Side-chain changes in an antibody Fv directed at TonB

The target is the energy transducer TonB from Cytophagales, possibly a single domain of it. The site consists mainly of β-strands, with adjoining helical residues and loops, including the N-terminal segment.

Target sequence: MHVEVMPEFAGGINALRQYMQRNLRYPKQALTNAVSGKVFVSFTVQADGSISDVQVMKGLGYGTDEEATRVVSSMPAWTPGRQNSRPVAVRYTLPITFQYQ

Starting Fv: VH: EVQLVESGGGLVQPGGSLRLSCAASGFRYSGLLMHWVRQAPGKGLEWVASIWPLMDVTSYADSVKGRFTISADTSKNTAYLQMNSLRAEDTAVYYCARQGQNVEREDSDPNYGFDYWGQGTLVTVSS VL: DIQMTQSPSSLSASVGDRVTITCRASQSIGNYVAWYQQKPGKAPKLLIYSADKLQSGVPSRFSGSRSGTDFTLTISSLQPEDFATYYCQQSDPEGIATFGQGTKVEIK

Predicted complex (target, then binder):
């Protein structure tokens, strides 16, 4: 019961970083309070690559949980995970970084 | 078949350094947490460090913070634990382990259990 | 600063007995509690994740449950191969983990 190929954001890690740079907004409440850290968001990458069932597993508050949920829910379809060359639904957890300058 | 193989253990003097390796096969490290857990002789399990290899996000136990560094080379599908400033209390068997998977399950609960472990490698810190 | 207090530290039971091991969290936590079996000289083996989910390939005589901050591993009918030390573990999504002290199960 394992997956040989995990799901991947289309274009790989560099594309994912660019997506976050373009789309992640720092909530005003978090900026005002100098809140930094990571929000851990879990979701299912379906066999067709679609994203579903987005949940914050560990958050920072100050609007960051809601923003992390928004950017994850808005992601384009991923390359799905594979087991024995067959696409399969896989539960994935992604850290979303908020870094105050 | 999923397999994790630790290497790099041995005898070292206090203040010394060692680098442990954990080579994985049967899966790729991307998208899963990888962990180091140690067990002193006759004692229980103690979590040491974790890494998200794809995101290079790390966490450390207070007992090793500042002395140990976890890293990963996804091209070699291998994780590492660099251990510096070793002390006698660091003597233990060191296991690597990976985060579990939830594949095609109706429930949405991530599996944060450690589902595969290596055989362990012994580190002895002694004069 | 989560502590997992596991009890008992050891127990003896006969083949066929129902065995219960308890792990109490020092504060309210989520359901990310796992249970492991470890035999001498071997790496731990995952039995239960998320408090009550049976890991693939684990016999159904093993089960987990939660009541508030109390987490329980139950072996419904102890078998000779169940002689081992059992550990609970709390973890969080960033990978920080805390293990209980362990429970040694001895077969009479």
């Amino acid at each position: 019961m394992h997956v040989e190929v995990m799901p991947e954001f289309a274009g790989g890690i560099n594309a994912l970083r660019q997506y976050m740079q373009r789309n992640l907004r720092y909530p005003k409440q978090a900026l005002t309070n100098a809140v930094s850290g990571k929000v851990f968001v879990s979701f299912t990458v379906q066999a067709d690559g679609s994203i579903s069932d987005v949940q914050v597993m560990k958050g920072l508050g100050y609007g960051t949980d809601e923003e992390a949920t928004r950017v994850v829910s808005s992601m384009p379809a991923w390359t799905p995970g594979r087991q024995n060359s067959r696409p399969v639904a896989v539960r994935y957890t992604l850290p979303i970084t908020f870094q105050y300058q | 078949e999923v397999q994790l193989v630790e290497s790099g253990g041995g005898l070292v003097q206090p203040g010394g350094s060692l680098r442990l390796s954990c080579a994985a096969s049967g899966f790729r490290y991307s998208g899963l947490l990888m962990h180091w857990v140690r067990q002193a002789p006759g004692k229980g399990l103690e979590w040491v460090a974790s890494i998200w290899p794809l995101m290079d996000v790390t966490s450390y136990a207070d007992s090793v913070k500042g002395r140990f560094t976890i890293s990963a080379d996804t091209s070699k599908n291998t994780a590492y634990l660099q251990m510096n400033s070793l002390r006698a209390e660091d003597t233990a068997v060191y296991y690597c382990a990976r985060q579990g998977q939830n594949v095609e399950r109706e429930d949405s609960d991530p599996n944060y259990g450690f589902d595969y472990w290596g055989q362990g490698t012994l580190v002895t810190v002694s004069s | 600063d989560i502590q997992m207090t596991q009890s008992p530290s050891s127990l003896s039971a006969s083949v066929g007995d129902r065995v219960t091991i308890t792990c109490r969290a020092s504060q309210s936590i989520g359901n990310y509690v796992a249970w492991y079996q470890q035999k001498p000289g071997k790496a731990p083996k995952l039995l239960i994740y998320s408090a009550d989910k049976l890991q693939s390939g684990v016999p159904s005589r093993f089960s987990g449950s939660r009541s508030g901050t109390d987490f329980t591993l139950t072996i419904s009918s102890l078998q000779p191969e169940d002689f081992a030390t059992y550990y609970c573990q709390q973890s969080d999504p960033e990978g920080i983990a805390t293990f209980g002290q362990g429970t040694k199960v001895e077969i009479k």

Binder residues are marked HC (heavy chain) or LC (light chain), and unmarked residues belong to the target. Numbering is sequential along each chain. All structures and outcomes here are computed predictions, and binding has not been measured. Each design is made from and compared with the reference, the best design so far.

(1) HC L54V changes a CDR-H2 leucine that rests against I13 in a target helix. Predicted binding is stronger, and this design becomes the reference. The valine only grazes I13, L16, R17, Y92 and L94, while HC V57 gains contact with F40. A less bulky residue may let the loop settle better against the target.

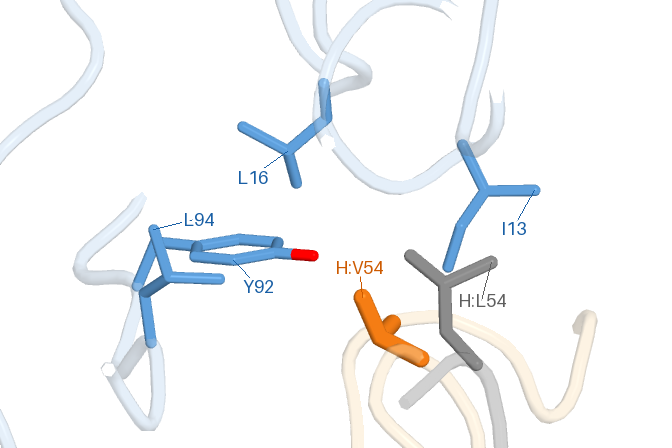
HC L54V near I13, L16, Y92 and L94, with the old side chain gray, the new one orange and target residues blue. In every panel, a dashed line is a polar contact in that particular model; a bond that most other predictions lack is treated as absent in the text.

(2) HC Q101T replaces a CDR-H3 glutamine that lies against V3 and hydrogen-bonds to its backbone. Predicted binding is much weaker, so glutamine stays. Threonine touches M6 instead. HC V2 and HC G26 lose their hold on H2, and HC V57 leaves F40, although HC R98 gains a salt bridge to E4. Threonine is probably too short to secure the target's N-terminal backbone.

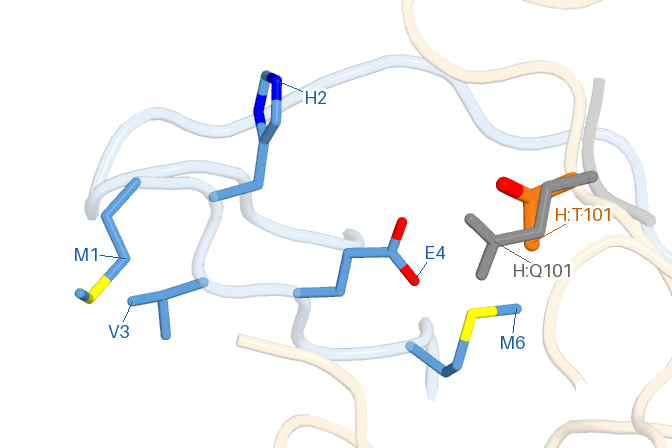
HC Q101T with target residues M1, H2, V3, E4 and M6.

(3) HC E104Y alters a CDR-H3 glutamate that contacts V88 and A89 and pairs with A89 through a backbone hydrogen bond. The change is predicted to impair binding and is dropped. Tyrosine keeps the backbone bond but loses the packing. The backbone bond between HC N102 and R91 also goes, as do contacts with H2. New contacts with M1 and K58 apparently cannot make up for the looser pairing with the target strand.

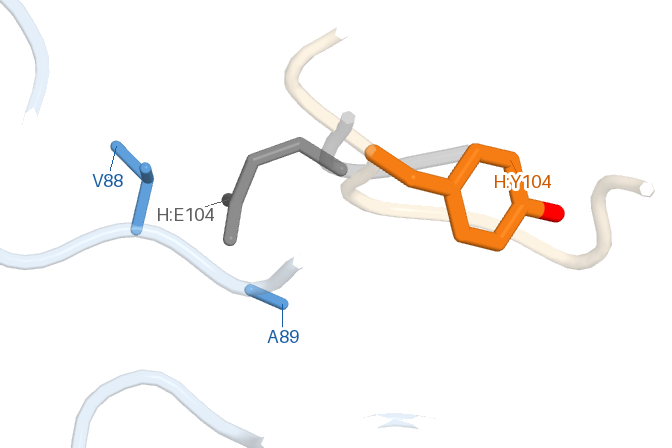
HC E104Y beside target V88 and A89.

(4) HC V54N puts a polar amide in place of the valine that lightly touches the helix, Y92 and L94. Predicted binding is essentially unchanged, and valine is retained. Asparagine brushes I13, R17 and Y92, and contacts around H2 and V3 rearrange. Both residues are smaller than leucine, which suggests that size matters more here than hydrophobicity.

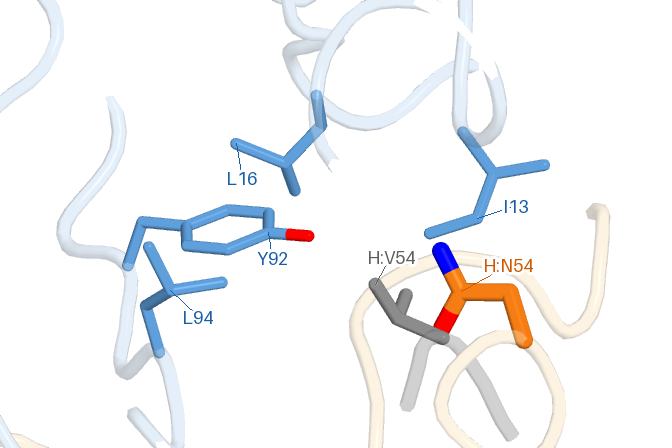
HC V54N with target I13, L16, Y92 and L94.

(5) HC S108A removes the hydroxyl from a CDR-H3 serine whose backbone hydrogen-bonds to R91. Predicted binding stays about the same, and the reference stands. Alanine keeps that bond, which needs no particular side chain and may explain the tolerance. Elsewhere, HC Q101 loses its packing against V3.

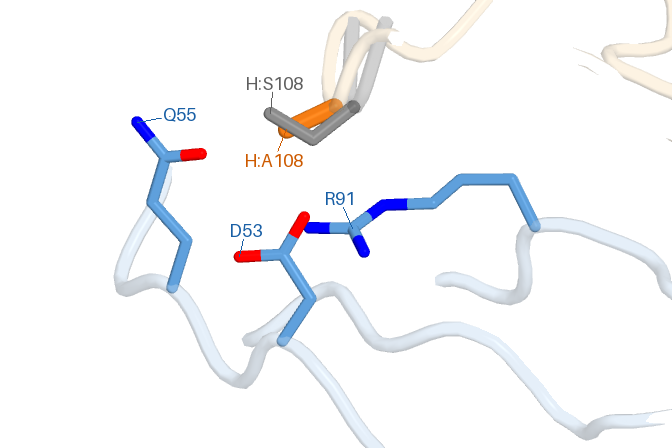
HC S108A near target D53, Q55 and R91.

(6) HC Q101F substitutes an aromatic ring for the glutamine bonded to the V3 backbone. Predicted binding is reduced, and the change is discarded. The ring lies against M6 and V90, and the HC P53 backbone gains a bond to R17, but the V3 interactions and contacts with H2 are lost. As with threonine, new nonpolar contact seems a poor substitute for a well-placed amide.

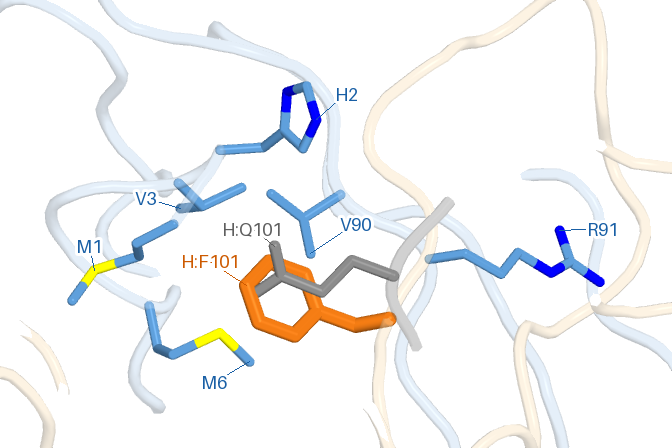
HC Q101F among target M1, H2, V3, M6, V90 and R91.

(7) HC S108N introduces an amide at the serine that holds R91 through its backbone. There is no clear shift in predicted binding, so serine remains. Asparagine preserves the backbone bond, adds hydrogen bonds to T44 and D53, and sits against D53 and R91. The new bonds may only repay the cost of removing water from these polar groups.

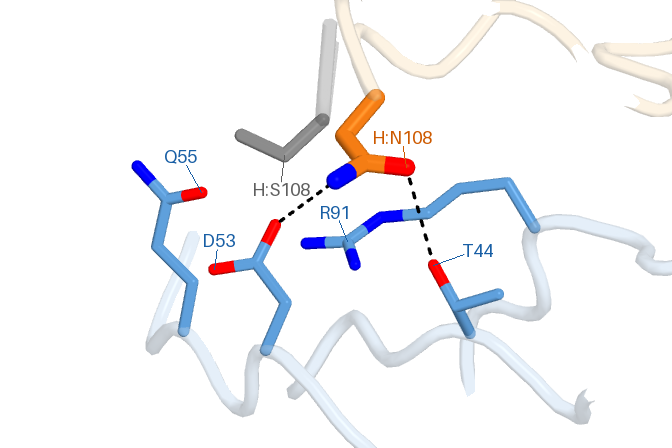
HC S108N with target T44, D53, Q55 and R91.

(8) HC S30W enlarges a CDR-H1 serine that makes only glancing contact with M6. This design has weaker predicted binding and is set aside. Tryptophan reaches E8 and I13, while HC R98 loses a hydrogen bond to H2. Accommodating the large indole may disturb the fit elsewhere.

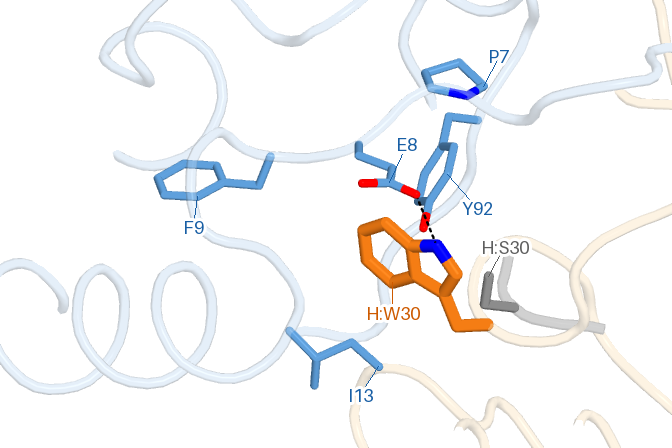
HC S30W near target P7, E8, F9, I13 and Y92.

(9) HC G31Q adds a side chain to a CDR-H1 glycine that skims M6 and Y92. It is predicted to impair binding, and glycine is kept. Glutamine rests on M6, its backbone bonds to Y92, and the HC P53 backbone bonds to R17. These gains do not explain the result. The loop may depend on glycine's small size or backbone freedom.

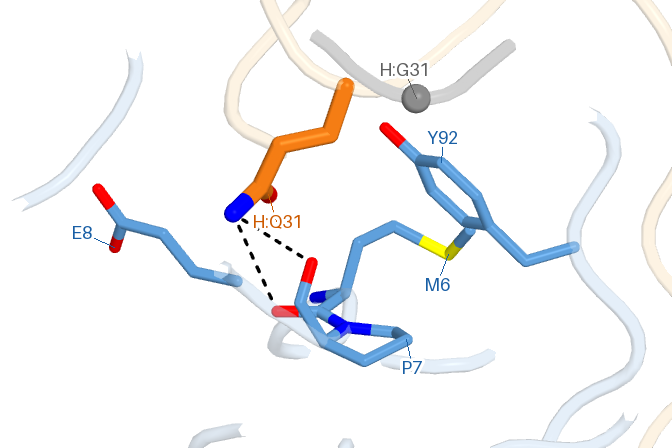
HC G31Q beside target M6, P7, E8 and Y92.

(10) HC W52Y exchanges the CDR-H2 tryptophan lying across F40, T93 and P95 for a smaller aromatic residue. Predicted binding is improved, making HC W52Y+L54V the reference. Tyrosine touches the same residues, so the contacts alone do not account for the gain. Its single ring may fit this largely nonpolar patch more comfortably.

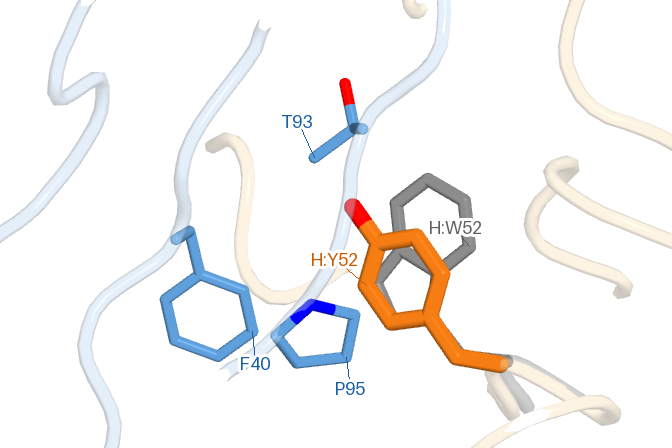
HC W52Y against target F40, T93 and P95.

(11) LC Q55E places a negative charge at a CDR-L2 position with no persistent target contact. Predicted binding is effectively unaltered, and the change is not carried forward. Glutamate also finds no lasting partner on the target, the likely reason it matters so little.

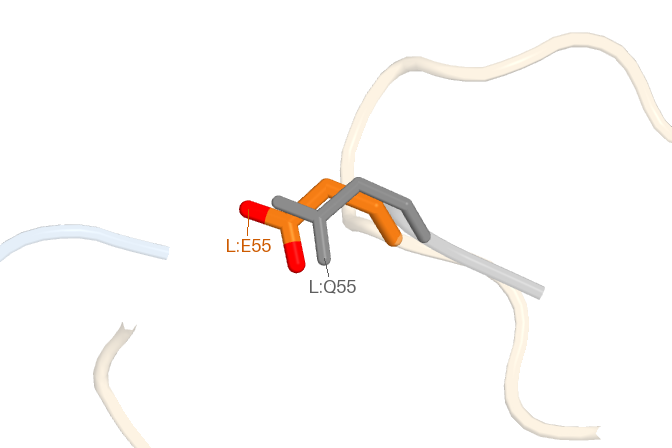
LC Q55E, with no target residue close enough to be drawn.

(12) HC S30Y replaces the CDR-H1 serine, which in the current reference lightly contacts M6, P7 and Y92. Predicted binding is comparable, and serine stays. Tyrosine meets E8, I13, W78 and Y92, and HC Y112 gains packing against T93. The site may accommodate tyrosine more easily than tryptophan, though the two designs have different references. Neither ring turns extra contact into a predicted benefit.

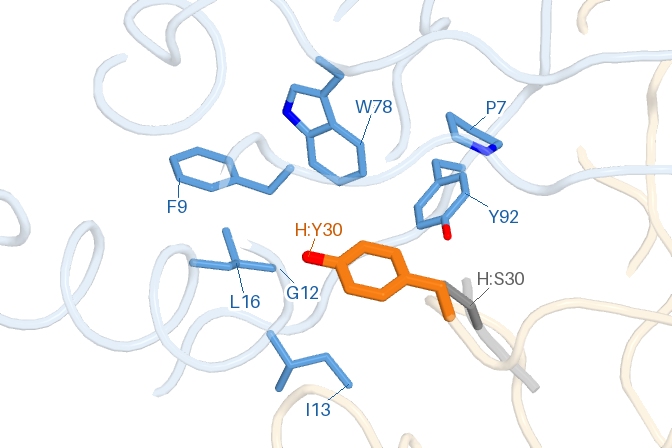
HC S30Y among target P7, F9, G12, I13, L16, W78 and Y92.

(13) HC Y112F removes the hydroxyl of a CDR-H3 tyrosine that hydrogen-bonds to T93. With predicted binding about level, the reference is retained. Phenylalanine loses the bond and scarcely reaches T93, which suggests that this bond contributes little on balance.

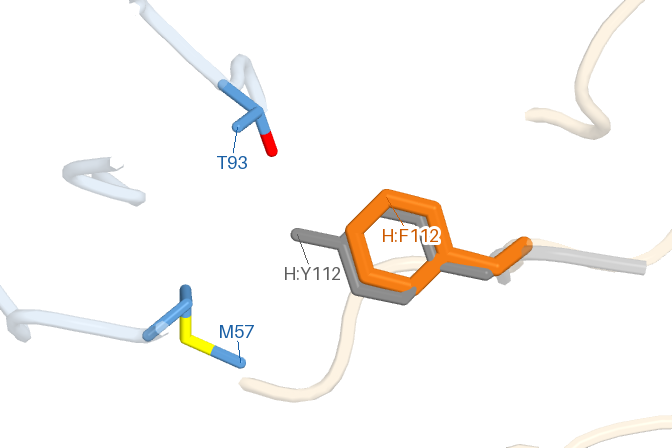
HC Y112F near target M57 and T93.

(14) HC P53V replaces a CDR-H2 proline that has no stable contact with the target. Predicted binding hardly moves, and proline is kept. Valine likewise makes no lasting contact. HC V54 trades its backbone bond to R17 for contact with I13, which HC T74 loses. These shifts may roughly cancel.

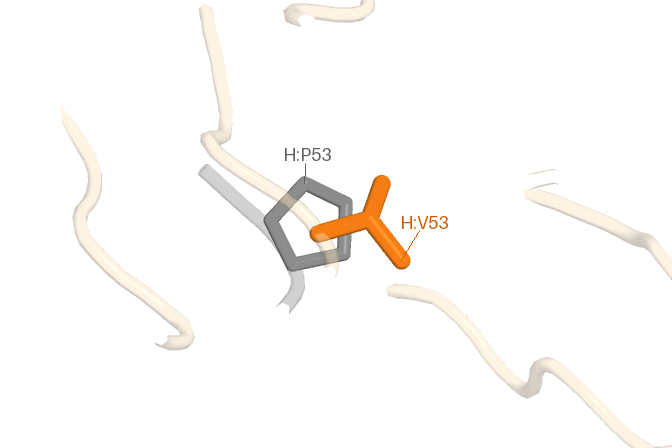
HC P53V, with no target residue near enough to show.

(15) HC V57Y enlarges a CDR-H2 valine that sits against K38, F40 and P95. Predicted binding is weaker, so valine remains. Tyrosine contacts the same residues, while framework residue HC T74 loses I13. The ring finds no new partner and may push this side of the binder out of position.

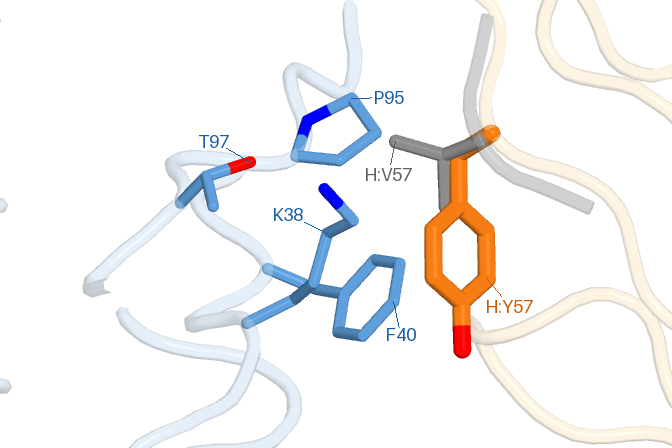
HC V57Y with target K38, F40, P95 and T97.

(16) HC S108Y changes the CDR-H3 serine, which now hydrogen-bonds to D53 as well as holding R91 through its backbone. Predicted binding is about unchanged, and the reference stands. Tyrosine gives up D53, leans on T44 and keeps the R91 bond. Every variant at this position preserves that backbone bond, which probably explains their similar outcomes.

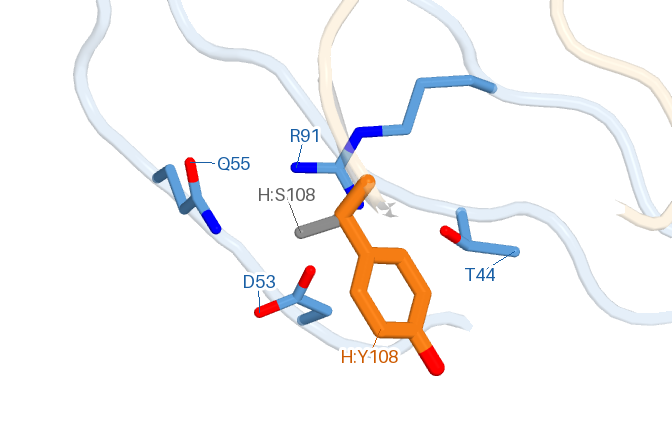
HC S108Y near target T44, D53, Q55 and R91.

The best design overall is HC W52Y+L54V. Its predicted binding is much stronger than that of the starting Fv, and its interface is modelled with confidence.

Final Fv: VH: EVQLVESGGGLVQPGGSLRLSCAASGFRYSGLLMHWVRQAPGKGLEWVASIYPVMDVTSYADSVKGRFTISADTSKNTAYLQMNSLRAEDTAVYYCARQGQNVEREDSDPNYGFDYWGQGTLVTVSS VL: DIQMTQSPSSLSASVGDRVTITCRASQSIGNYVAWYQQKPGKAPKLLIYSADKLQSGVPSRFSGSRSGTDFTLTISSLQPEDFATYYCQQSDPEGIATFGQGTKVEIK

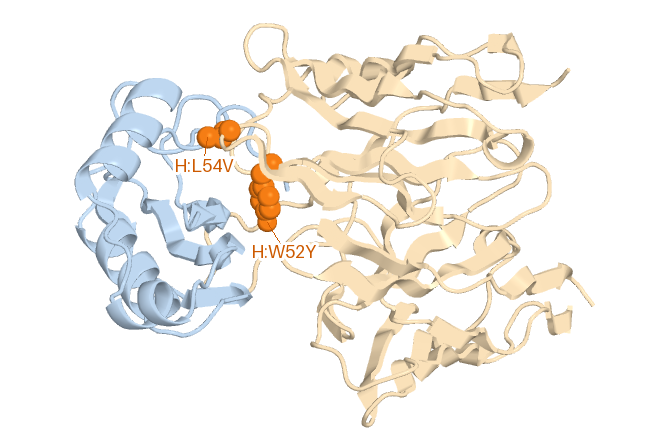
The final complex, with the target pale blue, the binder pale orange and the side chains of HC W52Y+L54V as orange spheres.

Against this target, the predictions favor moderately sized side chains in CDR-H2. These are tyrosine over tryptophan at HC 52, facing F40, T93 and P95, valine or asparagine over leucine at HC 54 beside the helix, and valine over tyrosine at HC 57. In CDR-H3 they favor HC Q101, whose amide reaches the V3 backbone, and HC E104, which joins HC N102 in pairing with the target backbone at A89 and R91.

The modelled interface also includes nonpolar contacts from HC M55, HC V103 and LC P93, and salt bridges from LC D92 and LC E94 to K58, although no design tests these positions. HC 108 tolerates varied side chains, and the changes tried at HC 53, HC 112 and LC 55 make little difference. The predictions argue against tryptophan at HC 30, glutamine in place of HC G31, and trading the contacts of HC Q101 or HC E104 for aromatic bulk. Additional contacts alone do not reliably improve predicted binding.